# Side-chain swaps in a minibinder against a bacterial cytoplasmic protein

The target was a cytoplasmic protein from bacteria. Its binding site comprised several strands and neighbouring loops.

Target sequence: MKARVAQGQEPGEKKLSERQFQPLARKVALSLPDVSHGRPFVEKLDVYKVADKVFMIVTDDPNEQIITLKADPQQAQALRERFDTVTAGRYLDKGHWISVGAGRGITRQVVTELVKTSYQSVVETMSAHDRPKEGGSKEGGT

The starting binder was a helical miniprotein of 65 residues.

Starting sequence: SEEERREAERIARLMDRLLALMERHPKNARVRRLGGRLSERAFNGEVTAEQFARALARVERIARQ

Here is the predicted structure of the unmutated complex.
């Protein structure tokens, strides 16, 4: 089989955007209070949790670079209609999860908002006692 | 530990079976809902391999109905 690199992207275009998509999502997640992550099942799935509840899964597969996030059913439908690279959650098919790939309109601001919204949705399912308090990175300031 | 790694490997194989089952039954709402619930519990660390296996067997029986 000859090398099929002819489908490579032009420099400074979508290819570079794709390379920044998942690192941005990881950085945003790790900036939030009480976040941990690990690969409990398979190497390609990096699972992000707040207080032991999953809110993001990063798929480390060169052929399928997505993140999977929680969204309420109405928002999930709207996002799938608006963005070509948003589909129903790949691993968590409950109507409350979406999978997001790099693509048209998936900007830094959109990724940041989606990650934070997923995190908050999961936190809101917790009792007040169990919720992150100061964000782990916060000191006694107001 | 080696026991924890073997447990994780068993759960990973059960997860593969669950995901394949859900893909084979894309129009079965019960399979998708119950399977999605089971996978979420597994990602949350809320099930042992034995619990996963029993729950998966139930979903598999429902898929055959």
């Amino acid at each position: 089989m000859k090398a099929r690199v002819a489908q490579g992207q032009e420099p400074g275009e979508k290819k570079l955007s794709e390379r920044q998509f998942q690192p941005l999502a990881r950085k945003v997640a790790l900036s939030l209070p009480d976040v941990s992550h690990g690969r409990p099942f398979v190497e390609k799935l990096d699972v992000y949790k707040v207080a032991d509840k999953v809110f993001m899964i990063v798929t480390d597969d060169p052929n399928e670079q997505i993140i999977t996030l929680k969204a309420d059913p109405q928002q999930a439908q709207a996002l799938r209609e608006r963005f070509d690279t948003v589909t129903a959650g790949r691993y968590l098919d409950k109507g409350h999860w979406i999978s997001v790939g790099a693509g048209r309109g998936i900007t830094r601001q959109v990724v940041t908002e989606l990650v934070k919204t997923s995190y908050q949705s999961v936190v809101e399912t917790m009792s007040a006692h169990d919720r992150p308090k100061e964000g782990g990175s916060k000191e006694g300031g107001t | 530990s080696e026991e924890e790694r073997r447990e994780a490997e068993r759960i990973a194989r059960l997860m593969d079976r669950l995901l394949a089952l859900m893909e084979r039954h894309p129009k079965n709402a019960r399979v998708r809902r119950l399977g999605g619930r089971l996978s979420e519990r597994a990602f949350n660390g809320e099930v042992t391999a034995e619990q996963f296996a029993r729950a998966l067997a139930r979903v598999e029986r429902i898929a055959r109905q």

Structures and binding changes alike were computed predictions, not measurements. Each mutant was made from, and compared with, the best design so far, called the current lead.

## 1. Ser39→Val + Phe43→Trp

In binder helix 2, Ser39 hydrogen-bonded to the backbone of target Tyr91. Binder Phe43 lay against target Phe41, Leu45, Val47, Val54, Ile57, Tyr91 and Leu92. Introducing both swaps greatly increased predicted affinity, and this mutant became the current lead.

Val39 met target Leu92, while Trp43 kept the old ring's partners except Tyr91. Binder Met22 and Glu23 now engaged that tyrosine, and binder Glu40 lost Leu92. Fuller hydrophobic packing probably helped, although neither swap was tested alone.

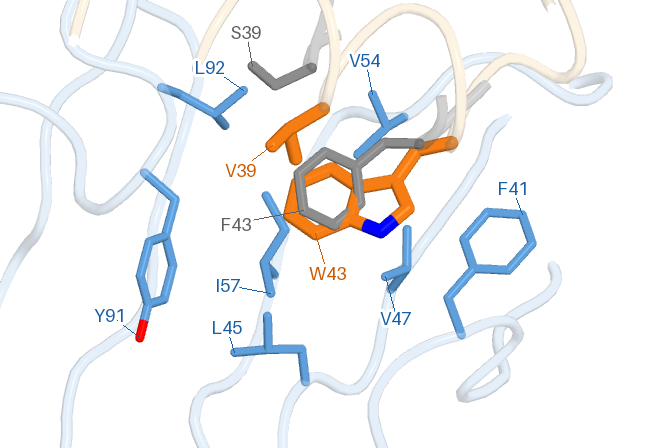
Ser39→Val + Phe43→Trp, with old side chains gray, new ones orange and target residues, including Phe41, Tyr91 and Leu92, blue. Dashes in these pictures mark polar contacts in a single prediction; the text goes by what most predictions agree on, which may be fewer bonds.

## 2. Gly36→Ile

Gly36, in binder helix 2, grazed target Tyr91 and Leu92. Swapping in isoleucine was predicted to leave binding far weaker.

No reliable pose emerged. A branched side chain may not have fitted where the helix passed the target loop.

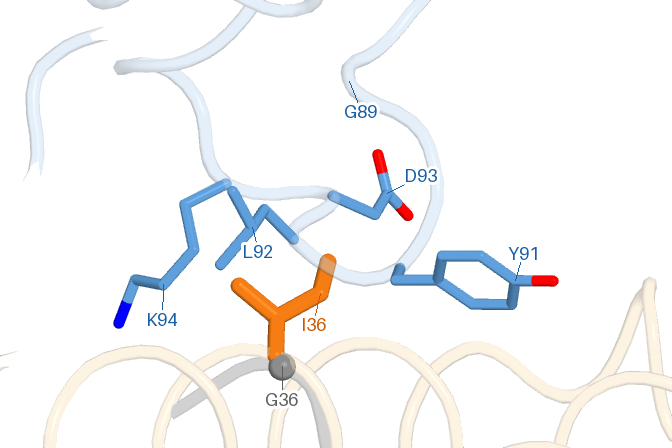
Gly36→Ile, overlaid on the earlier design's pose, near target Tyr91, Leu92 and Asp93.

## 3. Glu23→Lys

Glu23, in binder helix 1, formed a salt bridge with target Arg90 and both touched and hydrogen-bonded to target Tyr91. With lysine in place, the modelled binder fell far short of the current lead.

Lys23 lost those contacts and brought a positive charge near Arg90, probably turning attraction into repulsion.

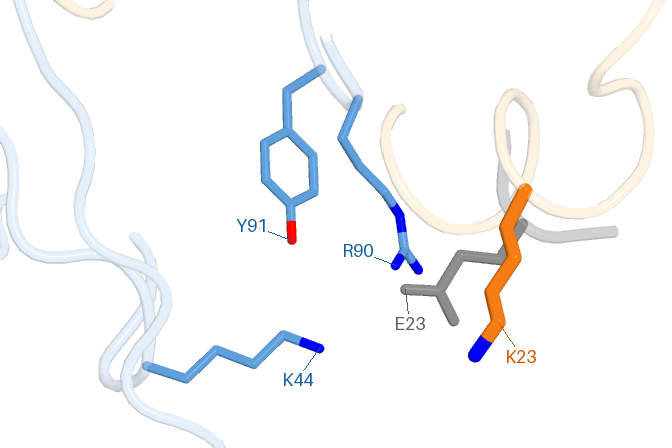
Glu23→Lys beside target Lys44, Arg90 and Tyr91.

## 4. Trp43→Asn

Binder Trp43 covered the target's hydrophobic patch, and its backbone hydrogen-bonded to target Lys49. Computed affinity following the swap to asparagine was lower.

Asn43 retained that bond and contact with target Phe41, Val47 and Val54, but lost Leu45, Ile57 and Leu92. The small polar amide presumably covered the patch less effectively.

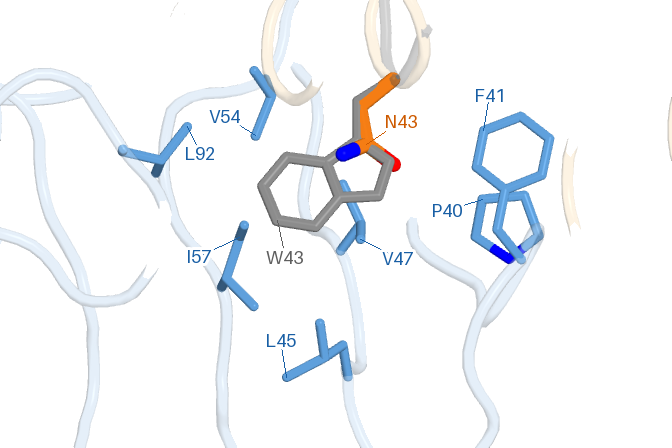
Trp43→Asn among target Phe41, Leu45, Val47, Val54, Ile57 and Leu92.

## 5. Gly36→Val + Ala42→Val

In binder helix 2, Gly36 skimmed target Tyr91 and Leu92, and Ala42 just reached target Phe41. Introducing both valines sharply decreased predicted affinity.

The binder could not be placed with confidence. Crowding at position 36 would fit the isoleucine result, but Val42 may also have contributed.

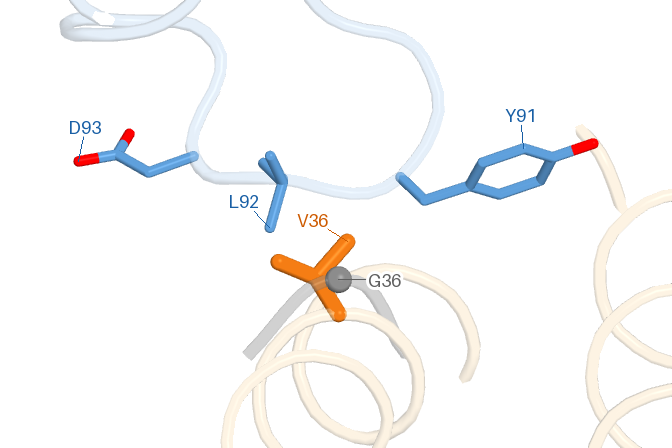
Gly36→Val near target Tyr91, Leu92 and Asp93.

## 6. Ala12→Ile

Ala12, in binder helix 1, rested against target Phe41. With isoleucine there, the binder was expected to bind less tightly.

Ile12 still touched Phe41, so the contacts did not explain the loss. The extra bulk may have fitted awkwardly.

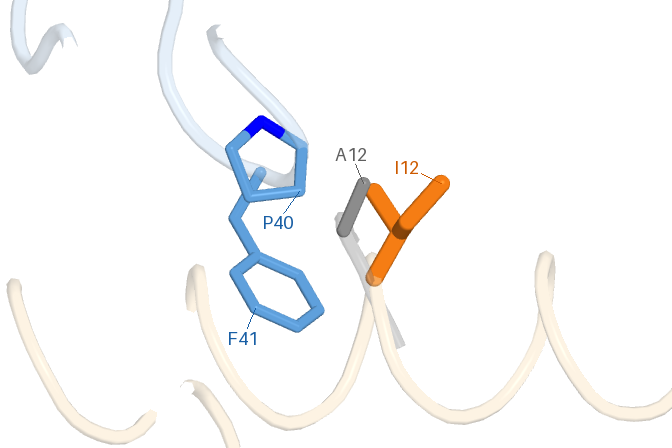
Ala12→Ile beside target Pro40 and Phe41.

## 7. Gly36→Asp

Binder Gly36 made only glancing contact with target Tyr91 and Leu92. With aspartate in place, the binder greatly underperformed the current lead in the prediction.

The pose was again uncertain. Charged and hydrophobic replacements had now both fared poorly, suggesting a shortage of space.

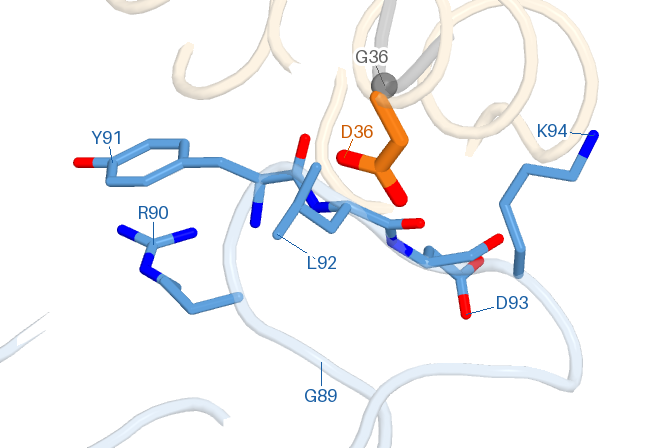
Gly36→Asp, overlaid on the earlier design's pose, near target Tyr91, Leu92 and Asp93.

## 8. Glu23→Phe

Binder Glu23 linked target Arg90 and Tyr91. Predicted affinity following the swap to phenylalanine was much lower.

Phe23 only brushed Arg90. Its ring could supply neither the salt bridge nor the hydrogen bond, which probably explained the drop.

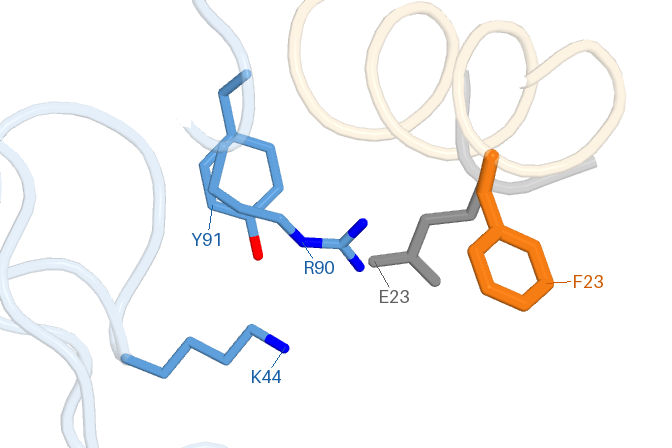
Glu23→Phe beside target Lys44, Arg90 and Tyr91.

## 9. Glu23→Tyr

The same binder glutamate, partner to target Arg90 and Tyr91, was swapped for tyrosine. Introducing this side chain greatly decreased computed affinity.

Tyr23 scarcely reached Arg90, although binder Trp43 gained contact with Tyr91. A neutral hydroxyl apparently could not replace the carboxylate.

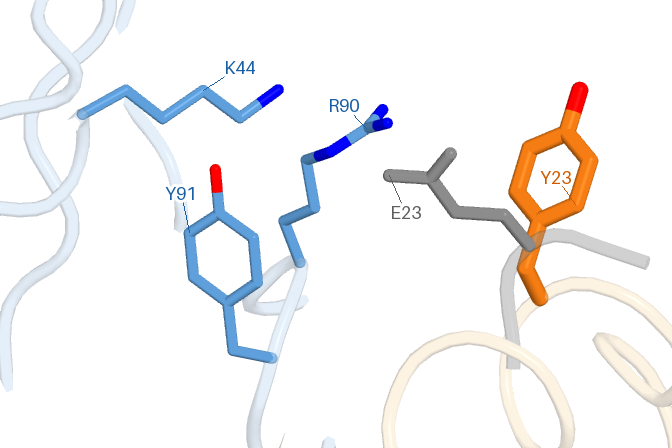
Glu23→Tyr beside target Lys44, Arg90 and Tyr91.

## 10. Arg32→Gln + Ile62→Val

Arg32, in binder helix 2, hydrogen-bonded to the backbone of target Ala88 and Gly89. Ile62, in binder helix 3, had no persistent target contact. Together, the swaps were predicted to weaken binding.

Gln32 lost those bonds and grazed target Lys94, while Val62 stayed outside the interface. Binder Glu23 also lost its hold on target Tyr91. Either loss could have mattered, and the swaps' effects could not be separated.

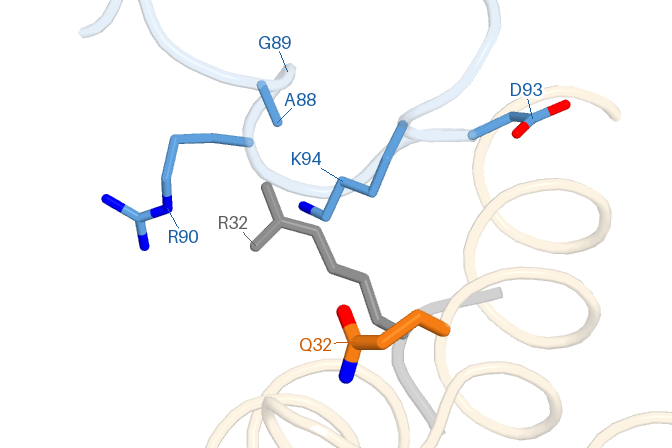
Arg32→Gln near target Ala88, Gly89 and Lys94.

## 11. Ala12→Ser

Binder Ala12 sat against target Phe41. With serine in place, the modelled binder roughly matched the current lead, and the swap was not kept.

Ser12 preserved the contact and added a hydrogen bond to the Phe41 backbone. The cost of removing water from its hydroxyl may have offset that bond.

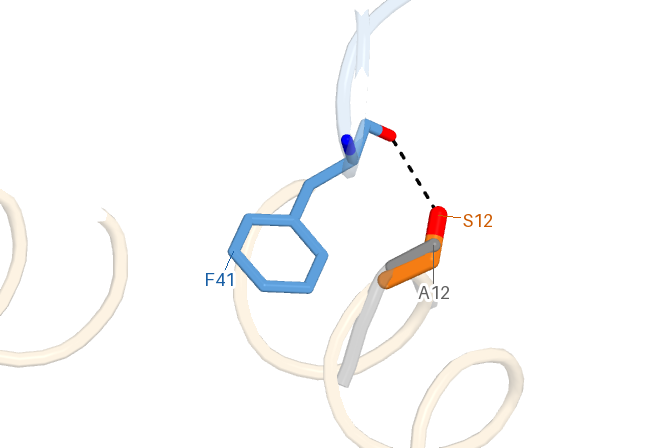
Ala12→Ser beside target Phe41.

## 12. Ala8→Val + Glu40→Trp

Ala8, in binder helix 1, lightly touched target Phe41. Glu40, in binder helix 2, lay against target Trp97 and hydrogen-bonded to it. Predicted affinity following both swaps was far lower.

Val8 packed against Phe41, and Trp40 against target Leu92 and Trp97. However, the hydrogen bond disappeared and binder Val39 lost Leu92. The new indole may have disrupted existing packing, though neither swap was isolated.

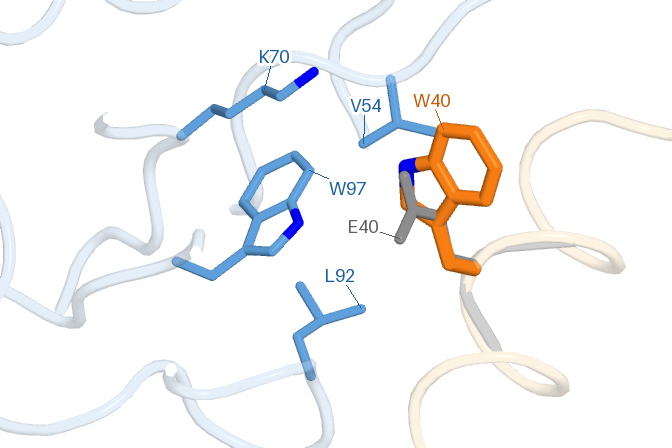
Glu40→Trp among target Val54, Lys70, Leu92 and Trp97.

## 13. Ala12→Tyr + Leu19→Met

In binder helix 1, Ala12 touched target Phe41, and Leu19 touched target Val42 and Tyr91. Introducing both swaps sharply reduced predicted affinity.

Both positions kept their partners, with Tyr12 adding target Val42 and Met19 adding target Leu45, so the contacts offered no explanation. Excess bulk at position 12 was plausible, but methionine could have shared responsibility.

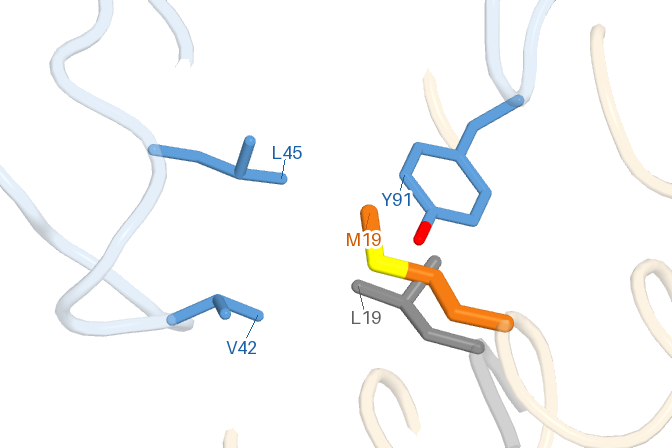
Leu19→Met near target Val42, Leu45 and Tyr91.

## 14. Glu23→Asp

Binder Glu23 paired with target Arg90 and hydrogen-bonded to target Tyr91. Swapping in aspartate was predicted to tighten binding, and this mutant became the current lead.

Asp23 made the same contacts, which left the gain unexplained. Its shorter side chain may have positioned the charge better or sacrificed less flexibility on binding.

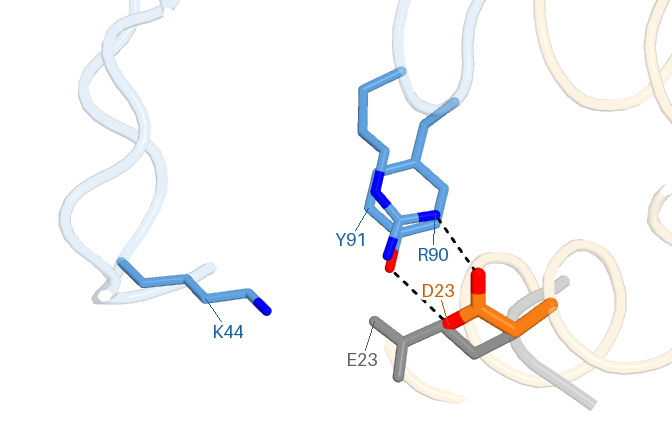
Glu23→Asp beside target Lys44, Arg90 and Tyr91.

## 15. Ala12→Tyr + Asn44→Tyr

Binder Ala12 contacted target Phe41. Asn44, in binder helix 2, lay against target Lys53 and hydrogen-bonded to the backbone of target Val54. With both tyrosines in place, the modelled binder fell far behind the current lead.

No dependable pose was obtained. Crowding at either position, or loss of the asparagine's bond, could have been responsible.

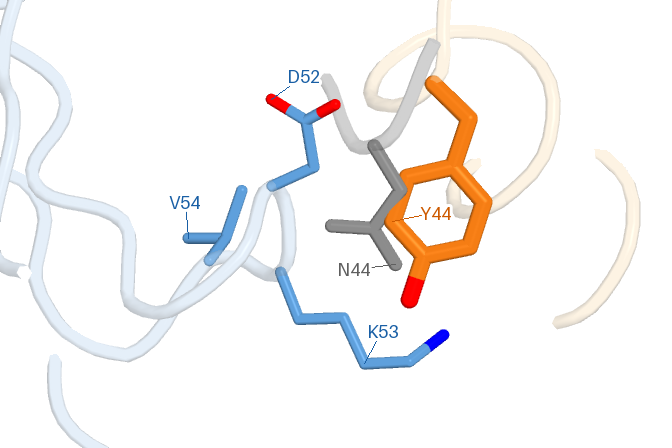
Asn44→Tyr near target Asp52, Lys53 and Val54.

## 16. Arg32→Gln

Binder Arg32 now hydrogen-bonded to the backbone of target Gly89 and Leu92. Computed affinity following the swap to glutamine was essentially unchanged, and arginine was retained.

Gln32 traded those bonds for contact with target Lys94, suggesting that they were dispensable here. The loss in mutant 10 may therefore have involved Ile62→Val or the presence of binder Glu23 instead of Asp23.

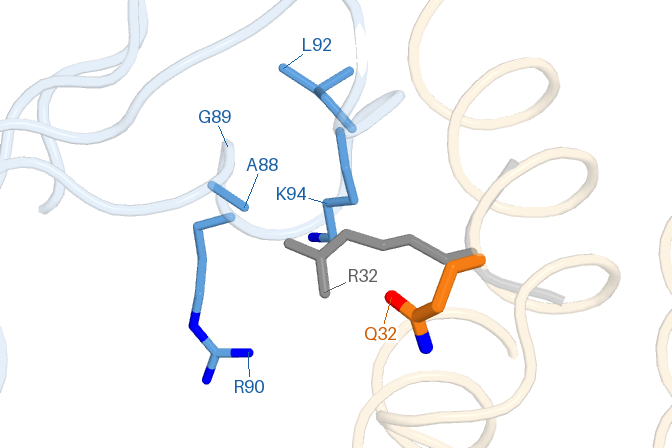
Arg32→Gln near target Gly89, Leu92 and Lys94.

## 17. Leu19→Val

Binder Leu19 rested on target Tyr91. Introducing valine greatly decreased predicted affinity.

Val19 still touched Tyr91, so no lost partner accounted for the drop. Valine's shorter reach or lower helix propensity may have contributed.

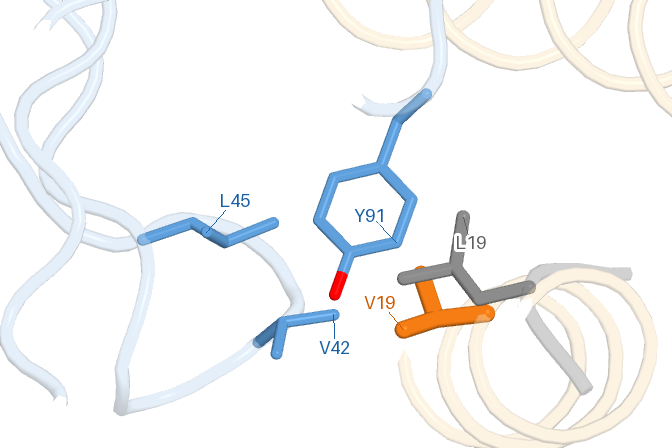
Leu19→Val near target Val42, Leu45 and Tyr91.

## Final design and target preferences

The best design, mutant 14, carried Glu23→Asp + Ser39→Val + Phe43→Trp. It had a confidently modelled interface and was predicted to bind far better than the starting binder.

Final sequence: SEEERREAERIARLMDRLLALMDRHPKNARVRRLGGRLVERAWNGEVTAEQFARALARVERIARQ

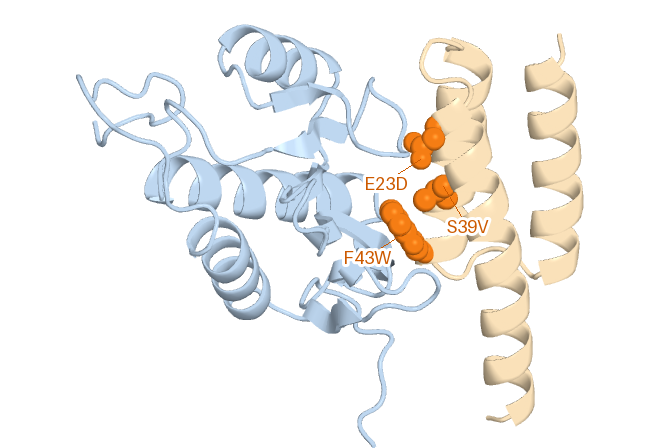
The final complex, with the target pale blue, the binder pale orange and side chains that differ from the start as orange spheres.

The predictions favored a large aromatic at binder position 43, covering the target's hydrophobic patch, together with valine at 39 against target Leu92. They also favored a carboxylate at 23, preferably aspartate, to engage target Arg90 and Tyr91. Leucine suited binder position 19, glycine suited 36, and a small residue, alanine or serine, suited 12.

Binder Ile11 and Met15 added packing against target Phe41, and binder Met22 against target Tyr91. Polar contacts joined binder Glu40 to target Lys70 and Trp97, binder Asn44 to the target Val54 backbone, and binder Glu46 to target Lys53. None of these binder positions was tested alone. Position 32 tolerated glutamine alongside Asp23.

The predictions disfavored lysine or aromatics at binder position 23, added bulk at 12 or 36, valine at 19 and a small polar residue at 43. Large aromatics at 40 and 44 also looked unfavorable, although each was tried only with a second swap.